Substitutions in a minibinder against a Spo11 TOPRIM domain protein

The target was a topoisomerase 6 subunit A/Spo11 TOPRIM domain-containing protein from the TACK group.

Target sequence: MSLPVVILTDGDVYGEHIAMVIKSGSANAAHLRELTVPDAKWVGVWATDIEKYKLPTIPMTESDIKRCHDLKKDPRYQDGIWKKELEVFLKIKRKAELEAFSKYGLTNITDKYLPQKLELAKSL

Starting binder sequence: QLEPLPLPFPPPSNDPNVVIILVKIVGKDKNGDPAEFDVYAGGVRRRVKRSEISRFFALIRRRYRLLQ

Folding the sequences together gives this model.
């Protein structure tokens, strides 16, 4: 019926947060329930992608670290990739913008990264 | 120092079997929380506020089926 939806964000805690909001809404969105995309899959940029794709990074701010700890309290971040990626962000204390792929050329996202992530998403 | 991605940059994919949405944070509110976003889908960029983002994604999902 509906086509699969995948979400790509910056590789930081705010990117992870926005992906979750898209999937399940915010606490303030109860009256807008049809505006979520529950079957959307967040495919990147993950904290684990930083090592895997050798991405350039910048340090997390104190705000980033605080947001990670705040999100860990939310039940939606207590299993699966949502838990894993928060823990890796806190372990490495680094984040990557989508622009980090520019090290490998602007087409790297479309020709390598996304095809690999779309294939991975099929098995999720 | 990395160069910013140019806007609009090439769409992530034209795959008719999947909807790909790229979300960039482009503005924060006075508390430092993300408040404004560039959303890329189907080769189109739309700048949306935090309050509009779920509505925009639901709209894209409904329309994407019609573009096949």
């Amino acid at each position: 019926m509906s086509l699969p939806v995948v979400i790509l964000t910056d590789g930081d805690v705010y990117g992870e947060h926005i992906a979750m909001v898209i999937k399940s809404g915010s606490a303030n969105a109860a009256h807008l329930r049809e505006l979520t995309v529950p079957d959307a899959k967040w495919v990147g940029v993950w904290a684990t992608d930083i090592e895997k794709y050798k991405l350039p990074t910048i340090p997390m701010t104190e705000s980033d670290i605080k947001r990670c700890h705040d999100l860990k309290k939310d039940p939606r971040y207590q299993d699966g990739i949502w838990k894993k990626e928060l823990e890796v962000f806190l372990k490495i204390k680094r984040k990557a913008e989508l622009e980090a792929f520019s090290k490998y050329g602007l087409t790297n996202i479309t020709d390598k990264y996304l095809p690999q992530k779309l294939e991975l998403a099929k098995s999720l | 120092q990395l160069e910013p991605l140019p806007l609009p940059f090439p769409p992530p994919s034209n795959d008719p079997n999947v909807v790909i949405i790229l979300v960039k944070i482009v503005g924060k509110d006075k508390n430092g929380d993300p408040a404004e976003f560039d959303v890329y889908a189907g080769g189109v960029r739309r700048r949306v506020k935090r309050s509009e983002i779920s509505r925009f994604f639901a709209l894209i999902r409904r329309r994407y089926r019609l573009l096949q």

All structures and outcomes here were computed predictions, untested by experiment.

The first candidate combined p.Lys24His and p.Gly32Leu. Lys24, on the binder's first strand, formed salt bridges with target Asp10 and Glu99, while loop residue Gly32 grazed target Tyr14. In terms of predicted binding, the pair was a step backward from the starting design, which remained the baseline. No reliable pose emerged. Losing the salt bridges was a plausible cause, but the two substitutions could not be separated.

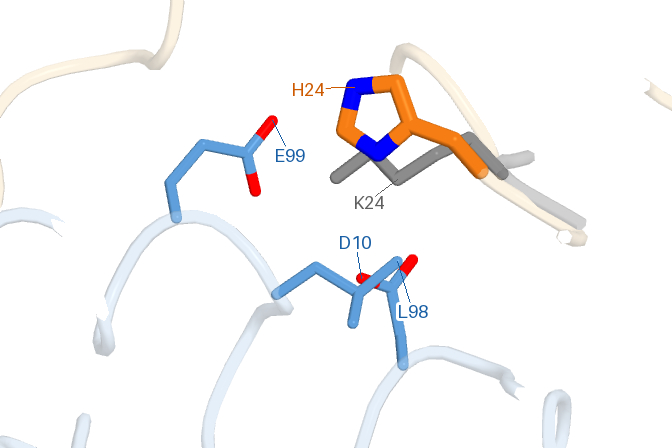
The p.Lys24His site, with the old side chain in gray, the new one in orange, and target Asp10, Leu98 and Glu99 in blue. These views use one predicted model apiece and draw its polar contacts as dashes; only those that persist from model to model count as bonds in the text.

Next it was p.Lys24Leu, alone, that replaced the lysine bridging target Asp10 and Glu99, and the result was a looser predicted binder than the baseline. Its placement was again uncertain. Leucine carries no charge, which suggested that this acidic pair needed a positive partner.

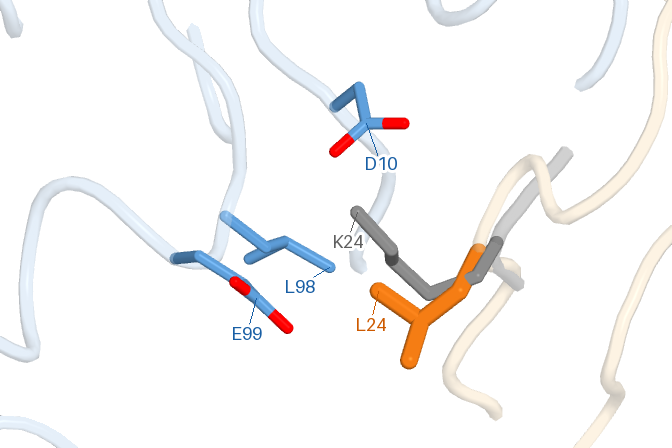
The p.Lys24Leu site beside target Asp10, Leu98 and Glu99.

The substitution p.Ile21Arg changed a first-strand residue that rested on target Val5 and made backbone hydrogen bonds with target Val6 and Leu8. After this change, predicted affinity was lower. There was no trustworthy pose to inspect, but a long, charged side chain probably suited this hydrophobic strand pairing poorly.

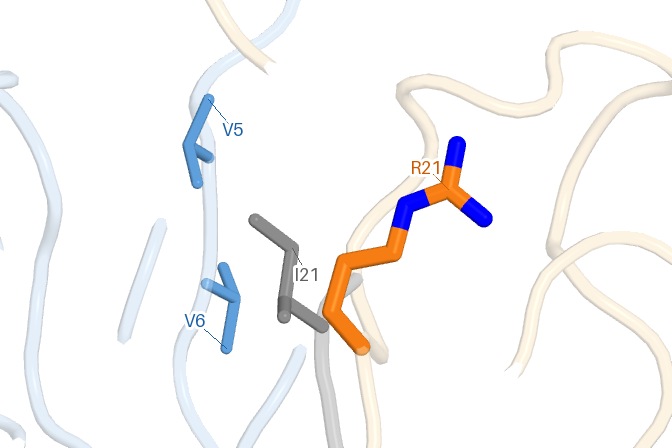
The p.Ile21Arg site with target Val5 and Val6.

One position along, p.Leu22Phe enlarged a side chain lying against target Leu8 and Leu98. The takeaway was that predicted binding held steady, and the baseline stayed. The ring kept target Leu8 and exchanged Leu98 for Ile109. Although further contacts appeared elsewhere, one hydrophobic arrangement seemed about as good as the other.

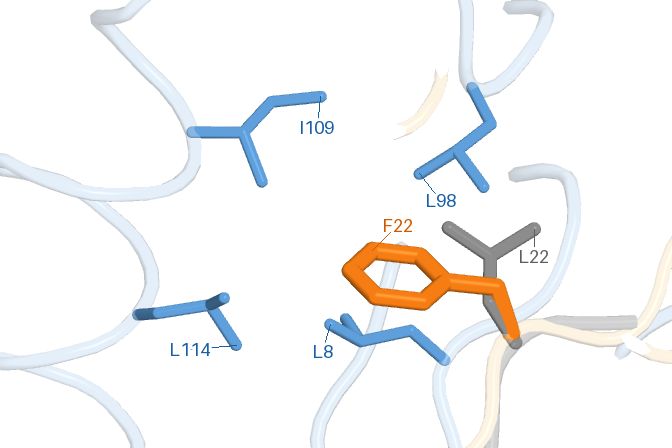
The p.Leu22Phe site among target Leu8, Leu98, Ile109 and Leu114.

With p.Pro16Tyr, an aromatic residue replaced a loop proline that only brushed target Leu3. Following the substitution, modelled binding was essentially unaltered, and it was not kept. The tyrosine hydrogen-bonded to the backbone of target Thr110 and lay against target Pro115 and Leu118. The contacts did not explain why this brought no gain.

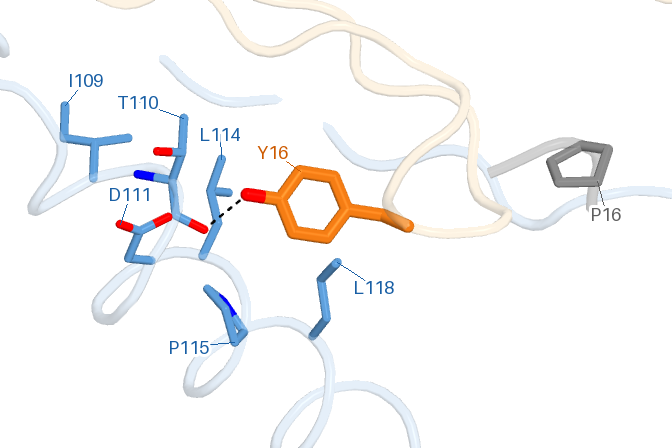
The p.Pro16Tyr site near target Thr110, Pro115 and Leu118, with the old binder overlaid on the new pose.

In the binder's helix, p.Ser54Ala removed a hydroxyl from a residue touching target Leu35. Were the binder to take on this alanine, the prediction ran, binding would improve, so the candidate became the baseline. Ala54 touched target Leu35 and Thr36, and the pose shifted. Binder Ile53 reached target Ile22, while binder Gly32 and Arg61 gained hydrogen bonds to target Arg67 and the Leu3 backbone, respectively. Alanine favors helices and probably sat more comfortably against leucine than polar serine had.

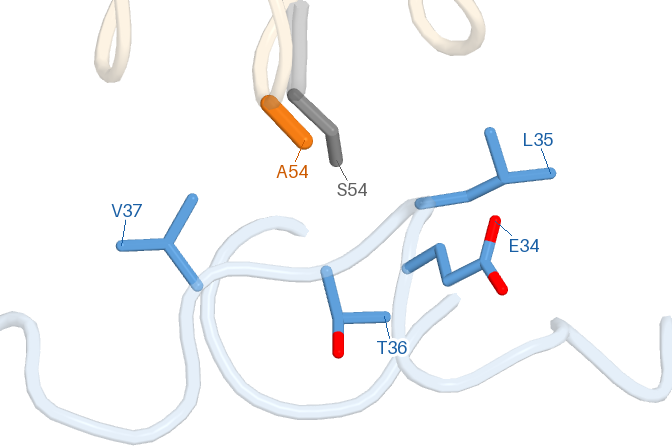
The p.Ser54Ala site near target Leu35 and Thr36, with the old binder overlaid on the new pose.

Back on the first strand, p.Val19Tyr replaced a valine that contacted target Leu3 and Val5 and paired its backbone with target Pro4 and Val6. For predicted binding, this was a large step backward from the baseline. The binder could not be placed with confidence. The bulky ring may have kept the two strands from pairing closely.

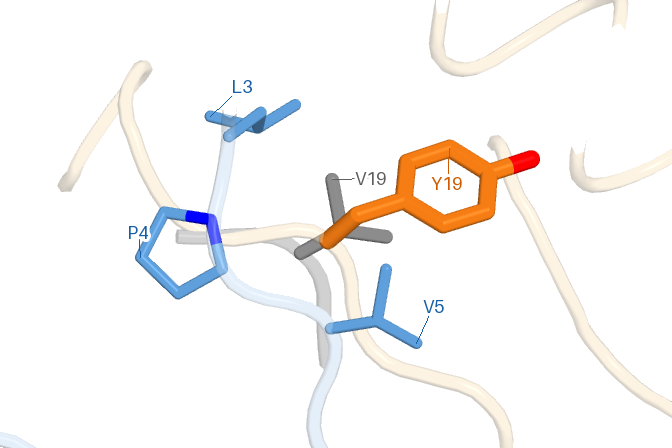
The p.Val19Tyr site with target Leu3, Pro4 and Val5.

It was then p.Lys24Gln that came under evaluation, at the lysine still bridging target Asp10 and Glu99, and the candidate was predicted to bind more loosely than the baseline. No dependable pose resulted. Since even a long, polar side chain could not stand in for lysine, the positive charge looked like the important feature.

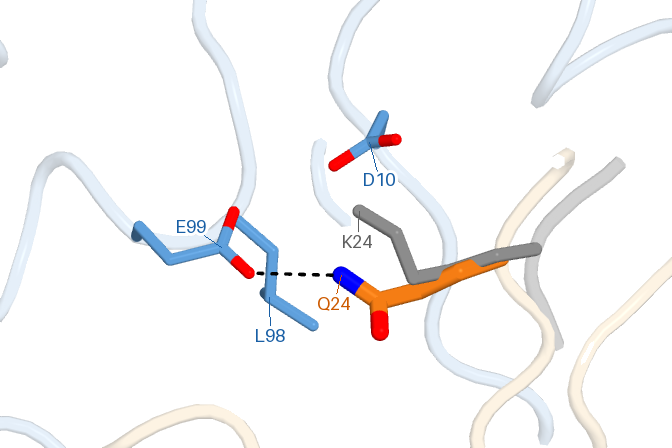
The p.Lys24Gln site beside target Asp10, Leu98 and Glu99.

Another candidate paired p.Asp15Tyr with p.Phe37Glu. Loop residue Asp15 had no lasting target contact, whereas Phe37, on the binder's second strand, leaned on target Ile18. After both changes, computed affinity was lower. In a shifted pose, Tyr15 met target Leu114 and Leu118 and hydrogen-bonded to the target's Thr110 backbone, but Glu37 made no stable contact. Binder Ile25 also lost target Ile18, and binder Arg50 approached the like charge of target Arg67. Uncovering Ile18 may have outweighed the tyrosine's contacts, though neither substitution was tried alone.

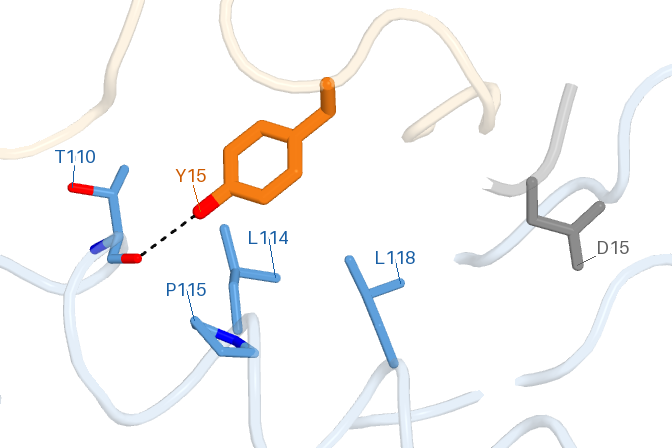
The p.Asp15Tyr site near target Thr110, Leu114 and Leu118, with the old binder overlaid on the new pose.

The substitution p.Ile25Leu moved the branch point of a first-strand side chain lying against target Tyr14 and Ile18. Here the takeaway was that predicted binding improved greatly, and this became the baseline, with Ala54 retained. Leu25 kept the same partners, but binder Lys24 now pressed against target Asp10, binder Lys28 hydrogen-bonded to target Tyr14, and binder Asp33 touched target His17. Leucine's shape perhaps let the surrounding segment settle better against the target helix.

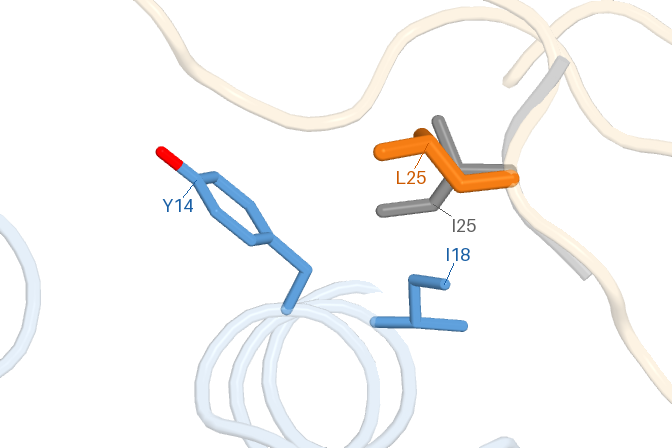
The p.Ile25Leu site with target Tyr14 and Ile18.

Next came p.Ile20Val with p.Val44His. Ile20, on the first strand, touched target Val6, while Val44, on the third, had no persistent target contact. Following these substitutions, predicted binding was about the same, and neither was kept. Val20 touched target Val6 and Leu114, His44 found no steady partner, and binder Asp33 lost target His17 and its salt bridge to target Arg67. Gains and losses may have cancelled.

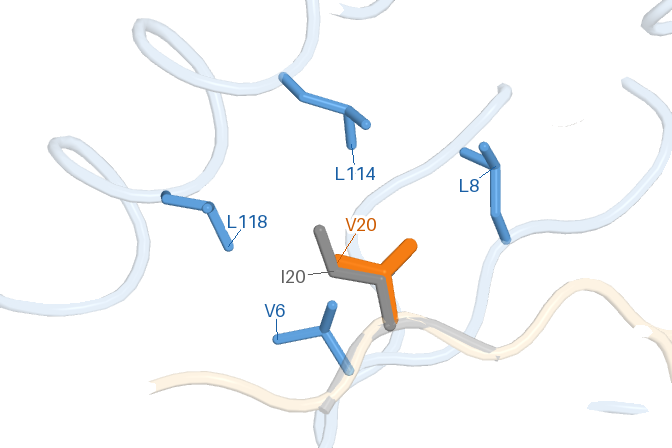
The p.Ile20Val site among target Val6, Leu8, Leu114 and Leu118.

The pair p.Asn14Pro and p.Lys28Met changed a loop asparagine without stable target contacts and the first-strand lysine that touched and hydrogen-bonded to target Tyr14. Were the binder to adopt both, the expected result would be better binding, and both entered the baseline. Pro14 nestled against target Leu114, Pro115 and Leu118, and binder Pro11 and Ile20 also reached Leu114. Met28 stayed on target Tyr14 without the hydrogen bond, while binder Asp33 lost target His17 and Arg67. Proline may have steadied the loop over a hydrophobic patch, but the credit could not be assigned to either substitution.

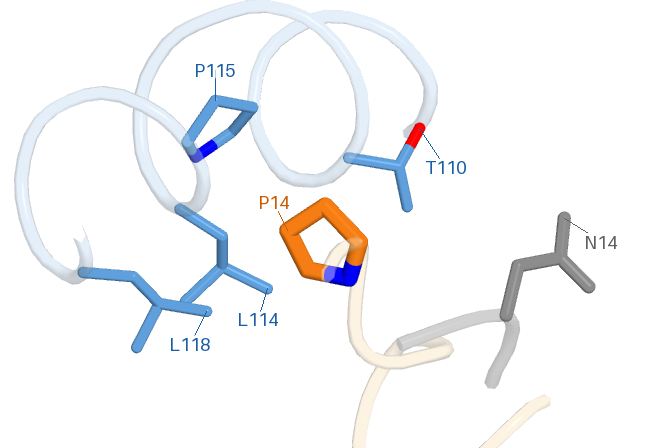
The p.Asn14Pro site near target Leu114, Pro115 and Leu118, with the old binder overlaid on the new pose.

With p.Asp33Arg, the charge was reversed on a loop residue now resting against target Ser26. In terms of modelled binding, this fell far behind the baseline. Arg33 held no consistent contact. Some contacts formed elsewhere, but binder Ile20, Val23 and Leu25 lost target Leu8, Ile22 and Ile18, respectively. Arginine's bulk, or repulsion from target Arg67, may have unsettled the first strand's packing.

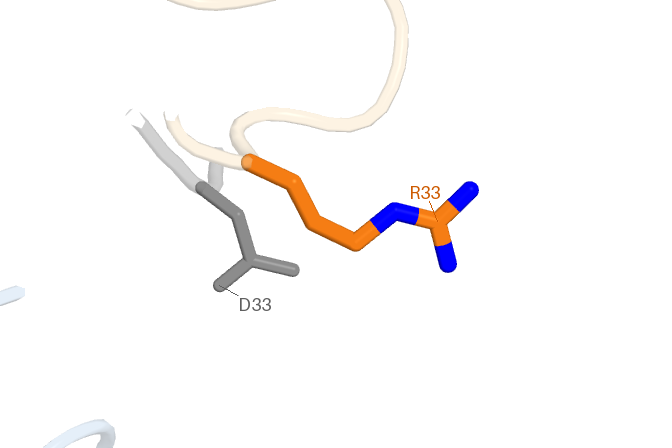
The p.Asp33Arg site, with the old binder overlaid on the new pose and no target residue near enough to draw.

It was p.Pro12Ser that was evaluated next, at a loop proline skimming target Thr110 and Leu114, and the candidate was predicted to bind about as tightly as the baseline, which stayed. Ser12 made no lasting contact, so the proline's glancing ones had probably contributed little.

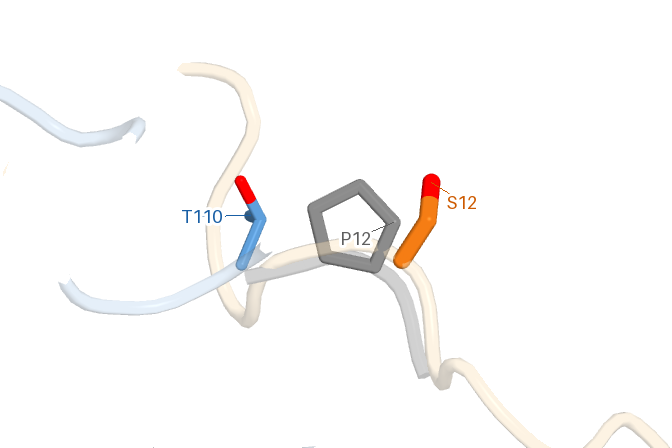
The p.Pro12Ser site with target Thr110.

The substitution p.Asp33Ser put a small, neutral residue in place of the aspartate touching target Ser26. Afterward, predicted affinity was about the same, and Asp33 was retained. Serine only grazed target His17, Val21 and Ser26. The negative charge thus seemed dispensable, and arginine's penalty more likely came from its own size or charge.

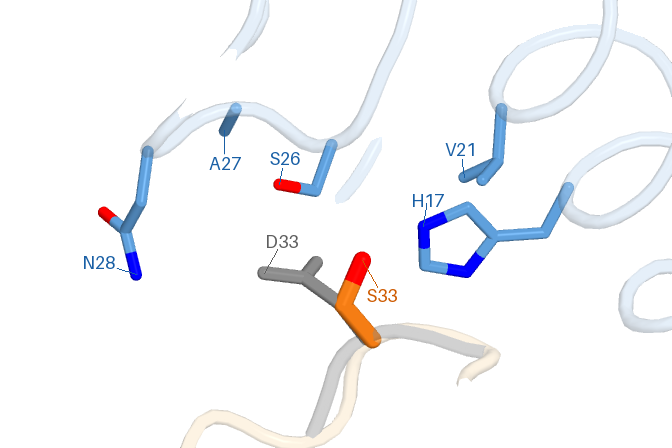
The p.Asp33Ser site near target His17, Val21 and Ser26.

In the same loop, p.Gly32Asn added a side chain to a residue whose backbone hydrogen-bonded to target Arg67. The upshot was that computed binding held steady, leaving the baseline in place. Asn32 preserved the bond, presumably because it required only the backbone, and binder Val18 lost target Leu118 at no evident cost.

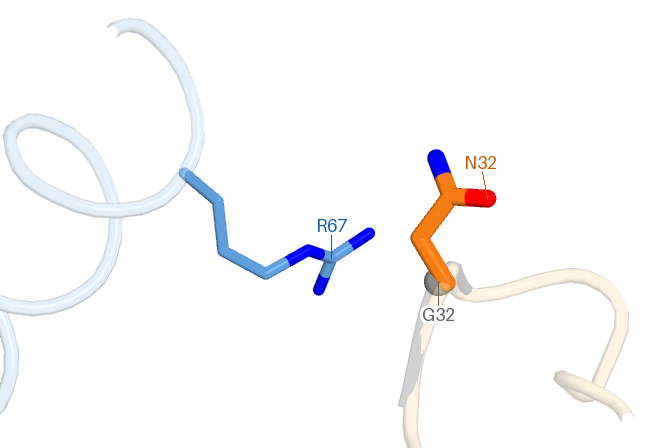
The p.Gly32Asn site with target Arg67.

A further candidate combined p.Val19Met and p.Met28Trp. Val19 lay against target Leu3 and Val5 within the strand pairing, and Met28 against target Tyr14. Following these substitutions, predicted binding was reduced. Met19 kept the backbone hydrogen bonds and target Leu3 but lost Val5, Trp28 remained on target Tyr14, and binder Ile53 lost target Ile22. A preference for compact valine at position 19 would fit both this and the p.Val19Tyr result, although the tryptophan could also have been responsible.

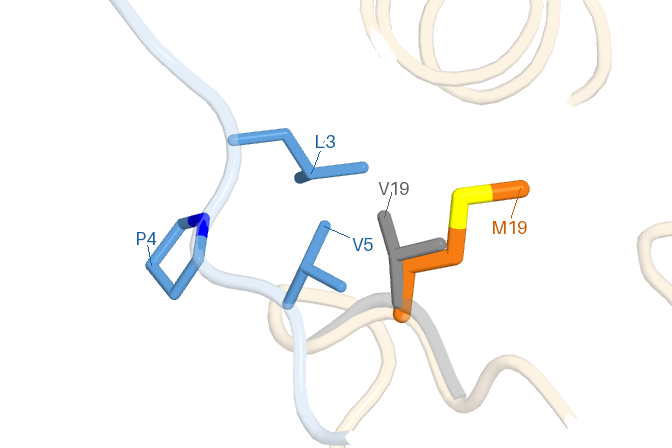
The p.Val19Met site with target Leu3, Pro4 and Val5.

The best design overall carried p.Asn14Pro, p.Ile25Leu, p.Lys28Met and p.Ser54Ala. It had a confidently modelled interface and was predicted to bind far better than the start.

Final binder sequence: QLEPLPLPFPPPSPDPNVVIILVKLVGMDKNGDPAEFDVYAGGVRRRVKRSEIARFFALIRRRYRLLQ

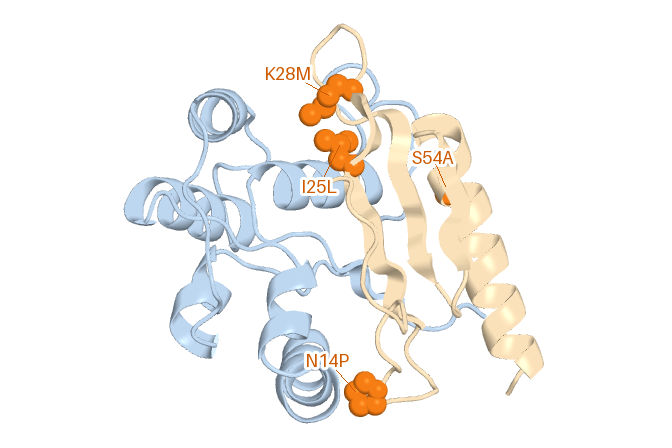
The whole final complex, with the target in pale blue, the binder in pale orange, and side chains that differ from the start as orange spheres.

Taken together, the predictions favored a binder whose first strand paired, through Val19, Ile21 and Val23, with the target backbone at Pro4, Val6 and Leu8. That strand did best with compact valine at 19, a hydrophobic residue at 21, positive lysine at 24 facing target Asp10 and Glu99, and leucine rather than isoleucine at 25 against target Tyr14 and Ile18. In the binder's helix, alanine at 54 suited target Leu35, while Phe57 covered hydrophobic target residues and Arg61 bridged to target Asp39, though those two were never varied. Support for binder Pro14, Met28 and Phe37 came only from paired substitutions.

The predictions disfavored removing the charge at binder position 24, placing arginine at 21 or 33, and adding bulk at 19, as well as, less certainly, an acid at 37. Positions 12, 16, 22 and 32 each tolerated a substitution without benefit, and extra contacts alone did not guarantee tighter predicted binding.